Fitting a nanobody to the helical face of FlgN

The site on FlgN, a protein from unclassified Lachnospiraceae, posed a problem of mixed chemistry. Its helices present aromatic and aliphatic side chains among polar and charged ones, so a binder must cover greasy surface without stranding groups that need water or a partner. All structures and binding outcomes described here came from computation, not from experiment.

Target sequence, possibly a single domain: MEGSHEVSNHGEGELVMDERHYLDVLIKSLQQKREVLIKIIEKNVQQTTLLSQENVDMDTWERLVDEKGVLIDQLNFLDAGFEEVYERVHVILKEQKDLFREEVACMQKLISELTDLSVTIQSGEMRNRDLAERQFSKYRSKAKSLTQNNRAAKMYRSNMRGTGVLDPQFMDKKH

Starting nanobody: QVQLQESGGGLVQPGGSLRLSCAASGTNDIPLFMGWYRQAPGKERELVASIDFLGGAEYAESVEGRFTISRDNVKNTLYLQMNSLKPEDTAMYYCRDEDSGSWGQGTQVTVSS

Computed backbone of the complex, before any changes:
């Protein structure tokens, strides 16, 4: 008869499994963000190649801008869904981090990787901005293409630099 | 060994603002928790705010709504934005890496009329 204490050992194992679930959800979210940032880097490289040509193919440029917009929307979606899990993870890490050393190390590595990817993206965006300005300053006519580039770059920059998608401060702002 | 250097303290009038910074070096890992502490003359050092590596922040009741802790993982720097300062906020402010237990040397904040 174990009614009142029925799950003391099972309950401890069940509690650790529940806490591990919250950590696993957050780890999966961080992994998904990593994959999106890698794709953004790939688009930045393709933009660099395009802007290095004498004549820029504007249909290809617009496609790359649109594709980056979709990727930015994916980042925003990932951020919007995690407030409750985030609050539970904060408590777990404060009180029980020694029970979850592997998960903590995984999250620390992921945050470090996301930080490095963000720096690479910012560098690539600055390079592409400089290249685009040089390409379009050669024309005497209106710079409709440059306006479109600036809008896309601004949307990306506000999401990555200073908005804190990879900066813990940004997550604290999300209420 | 983590090394911490605080800056940004000073003398300010009641109702004023200050921004403290803490530059961290000597670690390869993102610290799990960082904190700001303060110690007024004749009192014990007390926690003011803490932040985890995901941005989750906690505050002492006496500063909640007025102070904001934040961190920049690129610069490896911890911040404390202090608004609506009161004479009772006068203290030496210390940055702490909660993972290693390392302390900075502190920066003085003085709020006086």
């Amino acid at each position: 008869m174990e009614g009142s204490h029925e799950v003391s050992n099972h309950g401890e194992g069940e509690l650790v499994m529940d806490e591990r679930h919250y950590l696993d959800v957050l780890i999966k979210s961080l992994q998904q963000k990593r994959e999106v940032l890698i794709k953004i880097i790939e688009k930045n490289v393709q933009q660099t190649t395009l802007l290095s040509q004498e004549n820029v193919d504007m249909d290809t440029w617009e496609r790359l801008v649109d594709e980056k917009g979709v990727l930015i929307d994916q980042l925003n979606f990932l951020d919007a869904g995690f407030e409750e899990v985030y609050e539970r993870v904060h408590v777990i890490l404060k009180e029980q981090k020694d029970l979850f050393r592997e998960e903590v190390a995984c999250m620390q590595k992921l945050i470090s990787e996301l930080t490095d990817l963000s720096v690479t993206i910012q560098s690539g965006e600055m390079r592409n901005r400089d290249l685009a300005e040089r390409q379009f300053s050669k024309y005497r006519s209106k710079a409709k293409s440059l306006t479109q580039n600036n809008r896309a770059a601004k949307m990306y920059r506000s999401n990555m630099r200073g908005t804190g998608v990879l900066d813990p401060q940004f997550m604290d702002k999300k209420h | 060994q983590v090394q911490l250097q605080e800056s940004g303290g000073g003398l300010v009038q009641p109702g004023g603002s200050l921004r403290l910074s803490c530059a961290a070096s000597g670690t390869n890992d993102i610290p799990l928790f960082m904190g700001w502490y303060r110690q007024a003359p004749g009192k014990e050092r007390e926690l003011v705010a803490s932040i985890d590596f995901l941005g989750g922040a906690e505050y002492a009741e006496s500063v909640e709504g007025r102070f904001t802790i934040s961190r920049d993982n690129v610069k490896n720097t911890l911040y404390l934005q202090m608004n609506s300062l009161k004479p009772e906020d006068t203290a030496m402010y210390y940055c702490r890496d909660e993972d290693s237990g390392s302390w900075g040397q502190g920066t003085q904040v003085t709020v006086s009329s």

Residues are numbered sequentially along each chain, not by an antibody scheme, and belong to the nanobody unless marked as the target's. Each mutant was made from and compared with the reference, the best design up to that point.

1. F53H changed a CDR2 phenylalanine that rested against target L93, M107 and Q108. The result was a large predicted loss, with no reliable binding pose. Histidine is smaller and more polar, and probably suited this mostly nonpolar patch less well.

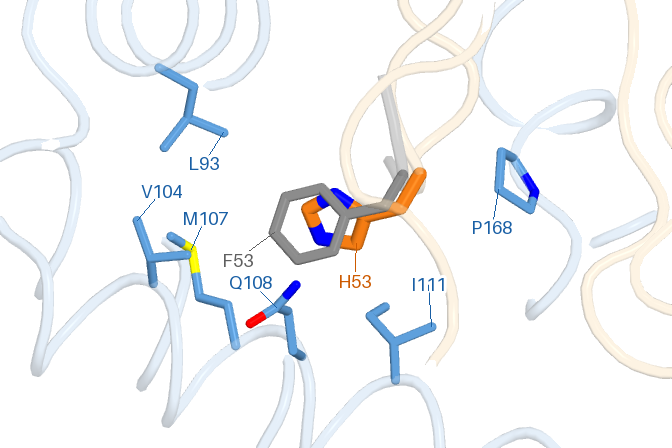
F53H overlaid on the reference pose near target L93, M107 and Q108, with the old side chain gray, the new one orange and target residues blue. Each close-up shows one of several predicted models, with close polar atoms joined by dashes; the text goes by what most predictions agree on, which may be fewer bonds.

2. D52L and G55W altered two CDR2 residues: D52 hydrogen-bonded to target Y86 and H90, and the G55 backbone to the same tyrosine. The mutant came out far behind in the prediction and could not be placed with confidence. Lost hydrogen bonds or added bulk could have been responsible.

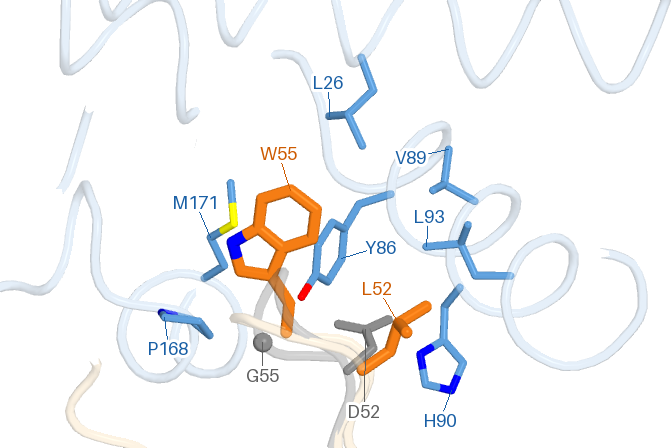
D52L and G55W overlaid on the reference pose near target Y86 and H90.

3. L32P replaced a CDR1 leucine touching target K97 and V104, while G56S replaced a glycine whose backbone bonded to target Y86. The pair was far inferior by the score, leaving the pose uncertain. Both mutations restrict backbone shape, so either might have distorted its loop.

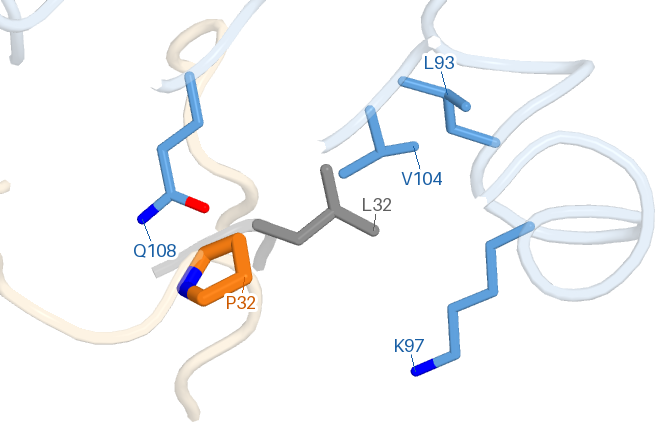
L32P with target L93, K97, V104 and Q108.

4. L32H changed only the leucine lying against target K97 and V104. A large predicted loss followed, and no convincing complex emerged. With a single mutation involved, this suggested that position 32 needed a nonpolar side chain.

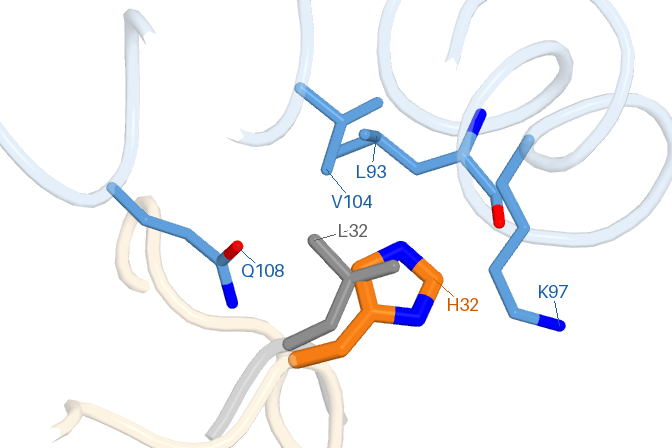
L32H with target L93, K97, V104 and Q108.

5. D52Y put an aromatic ring in place of the aspartate bonded to target Y86 and H90. It fell far behind in the prediction, without a dependable pose. Tyrosine can form hydrogen bonds, but its hydroxyl probably lay too far out to replace the short carboxylate.

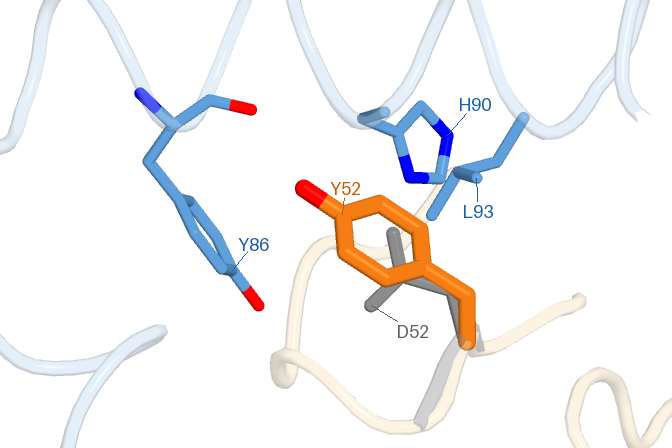
D52Y overlaid on the reference pose near target Y86, H90 and L93.

6. G55I added a branched side chain where the backbone bonded to target Y86. By the score it was far inferior, and its placement was unresolved. The turn may have needed glycine's small size or its unusual backbone angles.

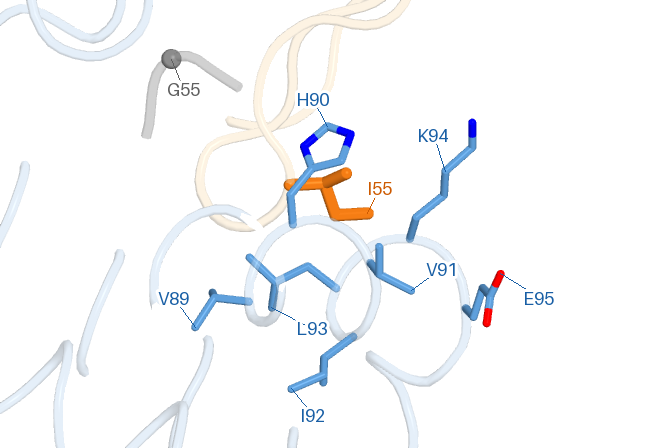
G55I overlaid on the reference pose near target V89, H90 and L93.

7. L32G and F53N removed the leucine beside target K97 and V104 and the ring beside target L93, M107 and Q108. The predicted loss was large, with no trustworthy contacts to inspect. Giving up two hydrophobic side chains likely left too little nonpolar surface to bury.

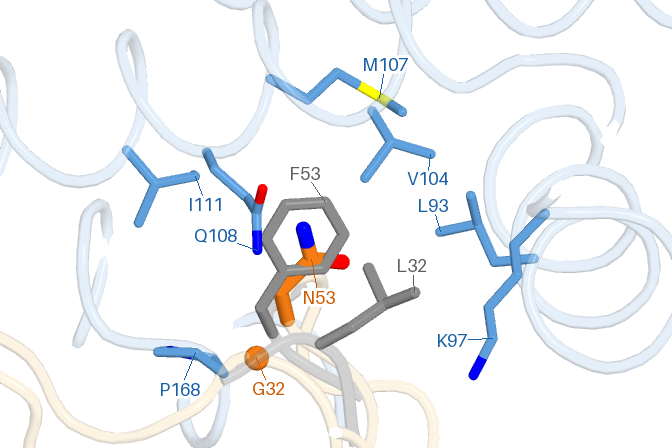
L32G and F53N overlaid on the reference pose near target L93, V104 and M107.

8. D52T exchanged the aspartate bonded to target Y86 and H90 for a small, neutral, polar residue. This mutant came out far behind in the prediction and lacked a clear pose. Since leucine and tyrosine had fared similarly, aspartate's particular geometry or charge seemed to matter more than polarity alone.

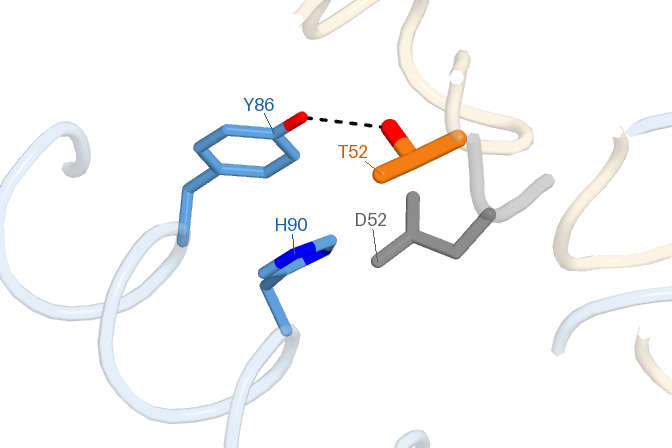
D52T with target Y86 and H90.

9. D29N neutralized a CDR1 residue that only grazed target Q108. L54R replaced a leucine that lay against target L26, Y86 and I111 and bonded to that tyrosine through its backbone. Together they gave a large predicted gain and became the reference. N29 now lay against target Q108 and K109, and R54 formed a salt bridge with target E83. The pose shifted: the N28 and I30 backbones bonded to target S112, and I30 reached target T115. In exchange, I30 lost its bond to target Q108, L32 its contact with target K97, and D52 its bond to target H90. The new charge pair plausibly helped, but neither mutation was tested alone.

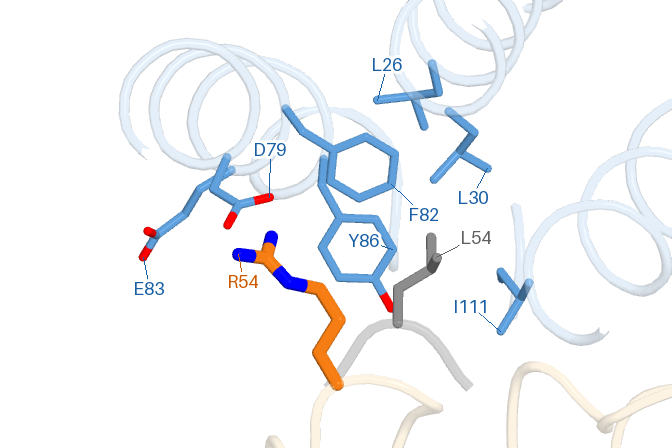
L54R with target L26, E83, Y86 and I111.

10. I30F enlarged a residue nestled against target I111, S112 and T115, and F33P removed a ring touching target L93 and K94. The mutant was far inferior to the new reference by the score, with no credible pose. Crowding at position 30 or a proline-distorted CDR1 could explain this.

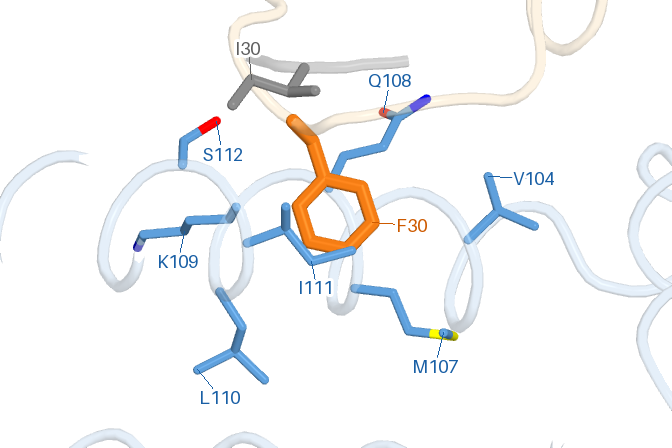
I30F overlaid on the reference pose near target Q108, I111 and S112.

11. N29Q lengthened the amide beside target Q108 and K109, while R54F replaced the arginine paired with target E83. The prediction showed a large loss and no settled arrangement. Phenylalanine cannot form the salt bridge, a likely cost, although glutamine may also have contributed.

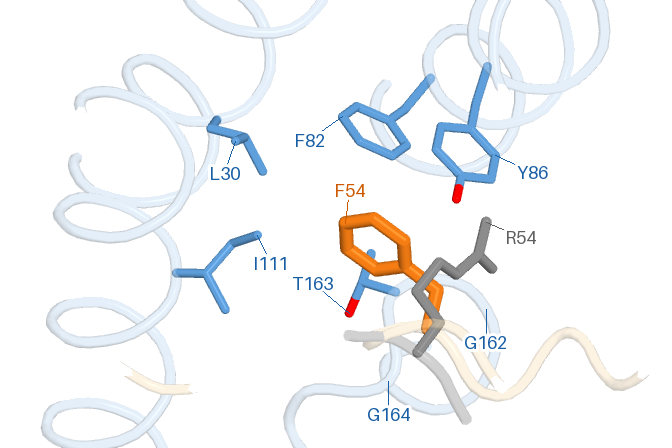
R54F with target F82, Y86 and I111.

12. N29G removed the side chain touching target Q108 and K109, and F33L shrank the one touching target L93 and K94. The pair came out behind in the prediction. G29 merely brushed the target, and L33 kept only target K94. In a shifted pose, N28 and I30 bonded to target Q108 instead of S112, I30 left target T115, and L32 reached target L93. These substitute contacts apparently did not repay the lost packing.

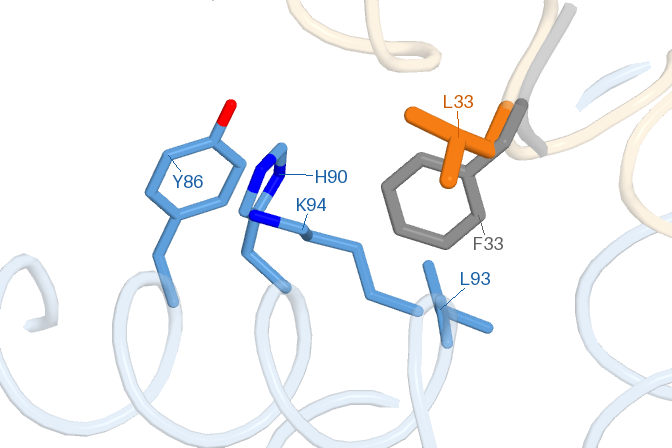
F33L with target H90, L93 and K94.

13. N29S shortened the residue beside target Q108 and K109, and L32D replaced the leucine that now lay against target V104, M107 and Q108. A large predicted loss resulted, with the pose in doubt. Burying a carboxylate beside valine and methionine is costly, which would fit the earlier mutants at position 32, though serine's share was unknown.

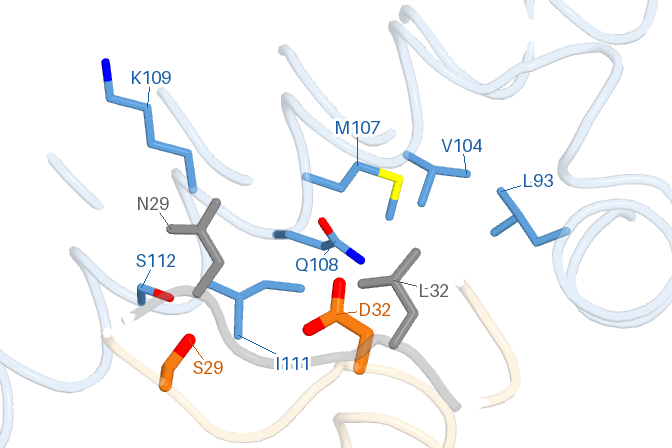
N29S and L32D overlaid on the reference pose near target V104, M107, Q108 and K109.

14. D99F changed a CDR3 aspartate that hydrogen-bonded to target Q108. It proved inferior by the score, even though F99 lay against target K97, R101 and V104 and the L32 backbone gained a bond to target Q108. Extra contact was not enough, perhaps because an acid better suited these basic neighbors.

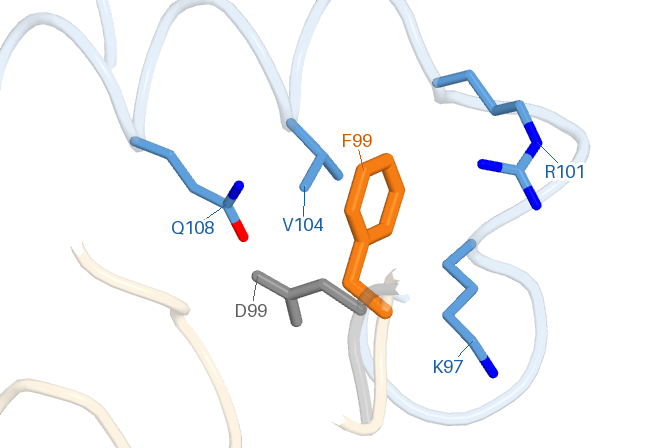
D99F with target K97, R101, V104 and Q108.

15. I30K put a charge where isoleucine touched target I111, S112 and T115. F53S removed a ring that by now sat against target F82, Y86 and I111. The mutant finished far behind in the prediction and had no reliable placement. Both mutations withdrew hydrophobic cover from target I111, a plausible shared cause.

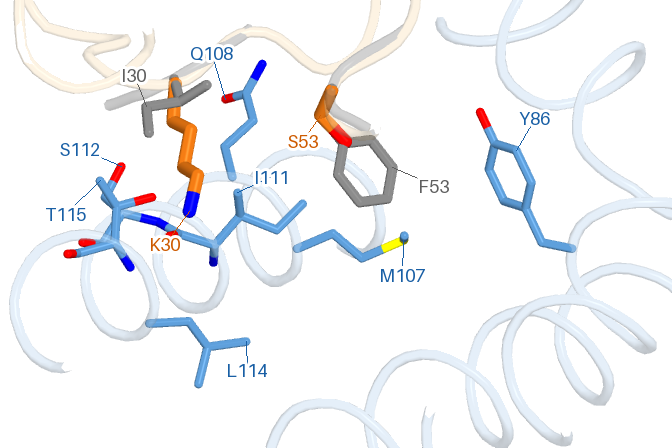
I30K and F53S overlaid on the reference pose near target Y86, I111 and T115.

16. N28H altered a residue that bonded to target S112 through its backbone. The prediction was essentially unchanged, and the mutation was not carried forward. The pose shifted, with H28 keeping that bond and adding one to target D116. The added bond may have done little more than replace one to water.

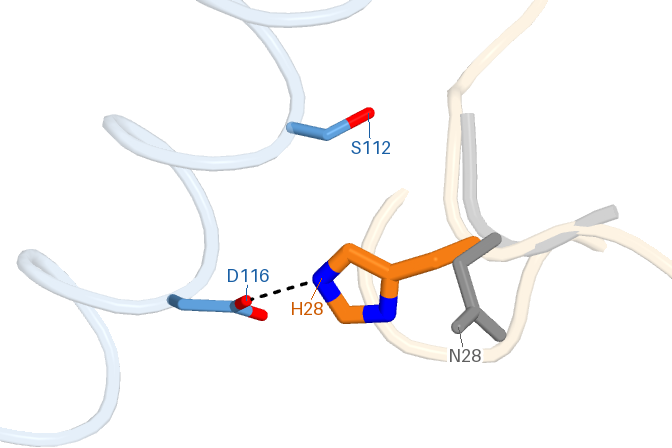
N28H with target S112 and D116.

17. G101D placed an acid at a CDR3 position with no consistent target contact. It brought a predicted gain and became the reference. D101 formed a salt bridge with target K97 and L32 gained contact with target L93, while E58 lost its salt bridge with target K94. The new anchor for CDR3 probably outweighed that loss.

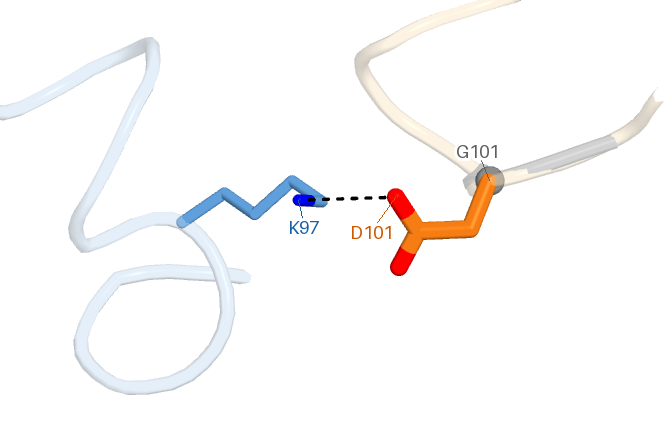
G101D with target K97.

18. F33M replaced the ring lying against target H90, L93 and K94, and D99G removed the aspartate bonded to target Q108. The mutant was far inferior by the score. M33 made no lasting contact and G99 only skimmed target K97, while L32 left target L93 and gained a backbone bond to target Q108. The lost ring packing and the lost side-chain bond may both have mattered.

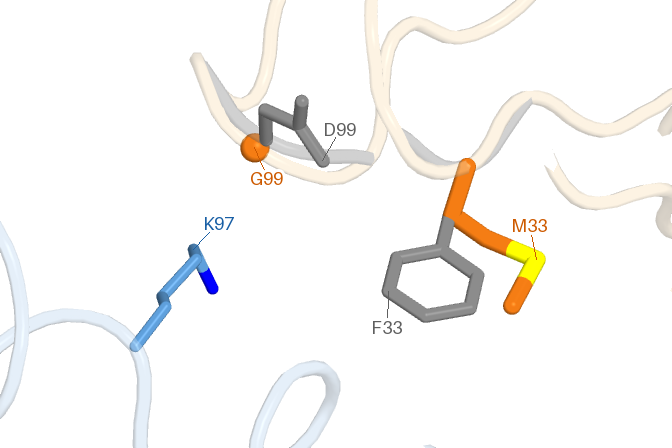
F33M and D99G near target K97, with the reference overlaid on the mutant's pose.

The best design was mutant 17, which carried D29N, L54R and G101D. It came out far ahead of the starting nanobody in the prediction, with a confidently modelled interface.

Final sequence: QVQLQESGGGLVQPGGSLRLSCAASGTNNIPLFMGWYRQAPGKERELVASIDFRGGAEYAESVEGRFTISRDNVKNTLYLQMNSLKPEDTAMYYCRDEDSDSWGQGTQVTVSS

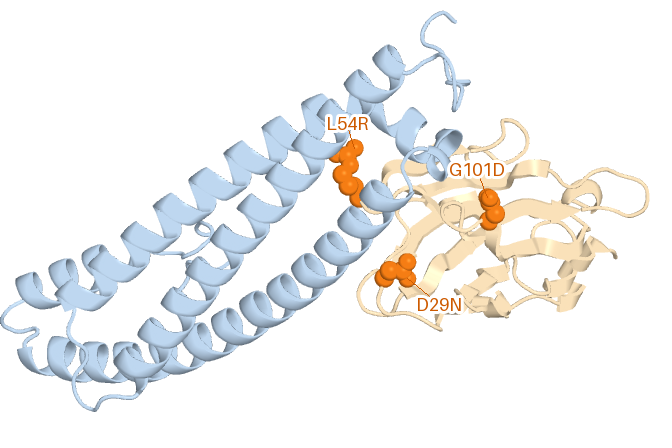
The final complex, with the target pale blue, the nanobody pale orange and the side chains from D29N, L54R and G101D as orange spheres.

The predictions favored a hydrophobic center built from four nanobody residues. Aliphatic I30 covered target I111 and T115, and L32 covered target L93, V104 and M107. Aromatic F33 lay against target H90, L93 and K94, and F53 against target F82, Y86 and I111.

Around that center, they favored complementary charges and short polar groups: arginine at 54 facing target E83 and E87, aspartate at 101 facing target K97, and aspartates at 52 and 99 bonding to target Y86 and Q108, respectively. Asparagine at 29 rested on target Q108 while the neighboring backbone held target S112. Of the three retained mutations, only G101D showed its predicted benefit in isolation.

The predictions argued against polar or charged replacements in the hydrophobic center, bulk at G55, and giving up D52 or D99. Mutants with proline in CDR1 or without the F33 ring also fell behind, although each carried a second mutation.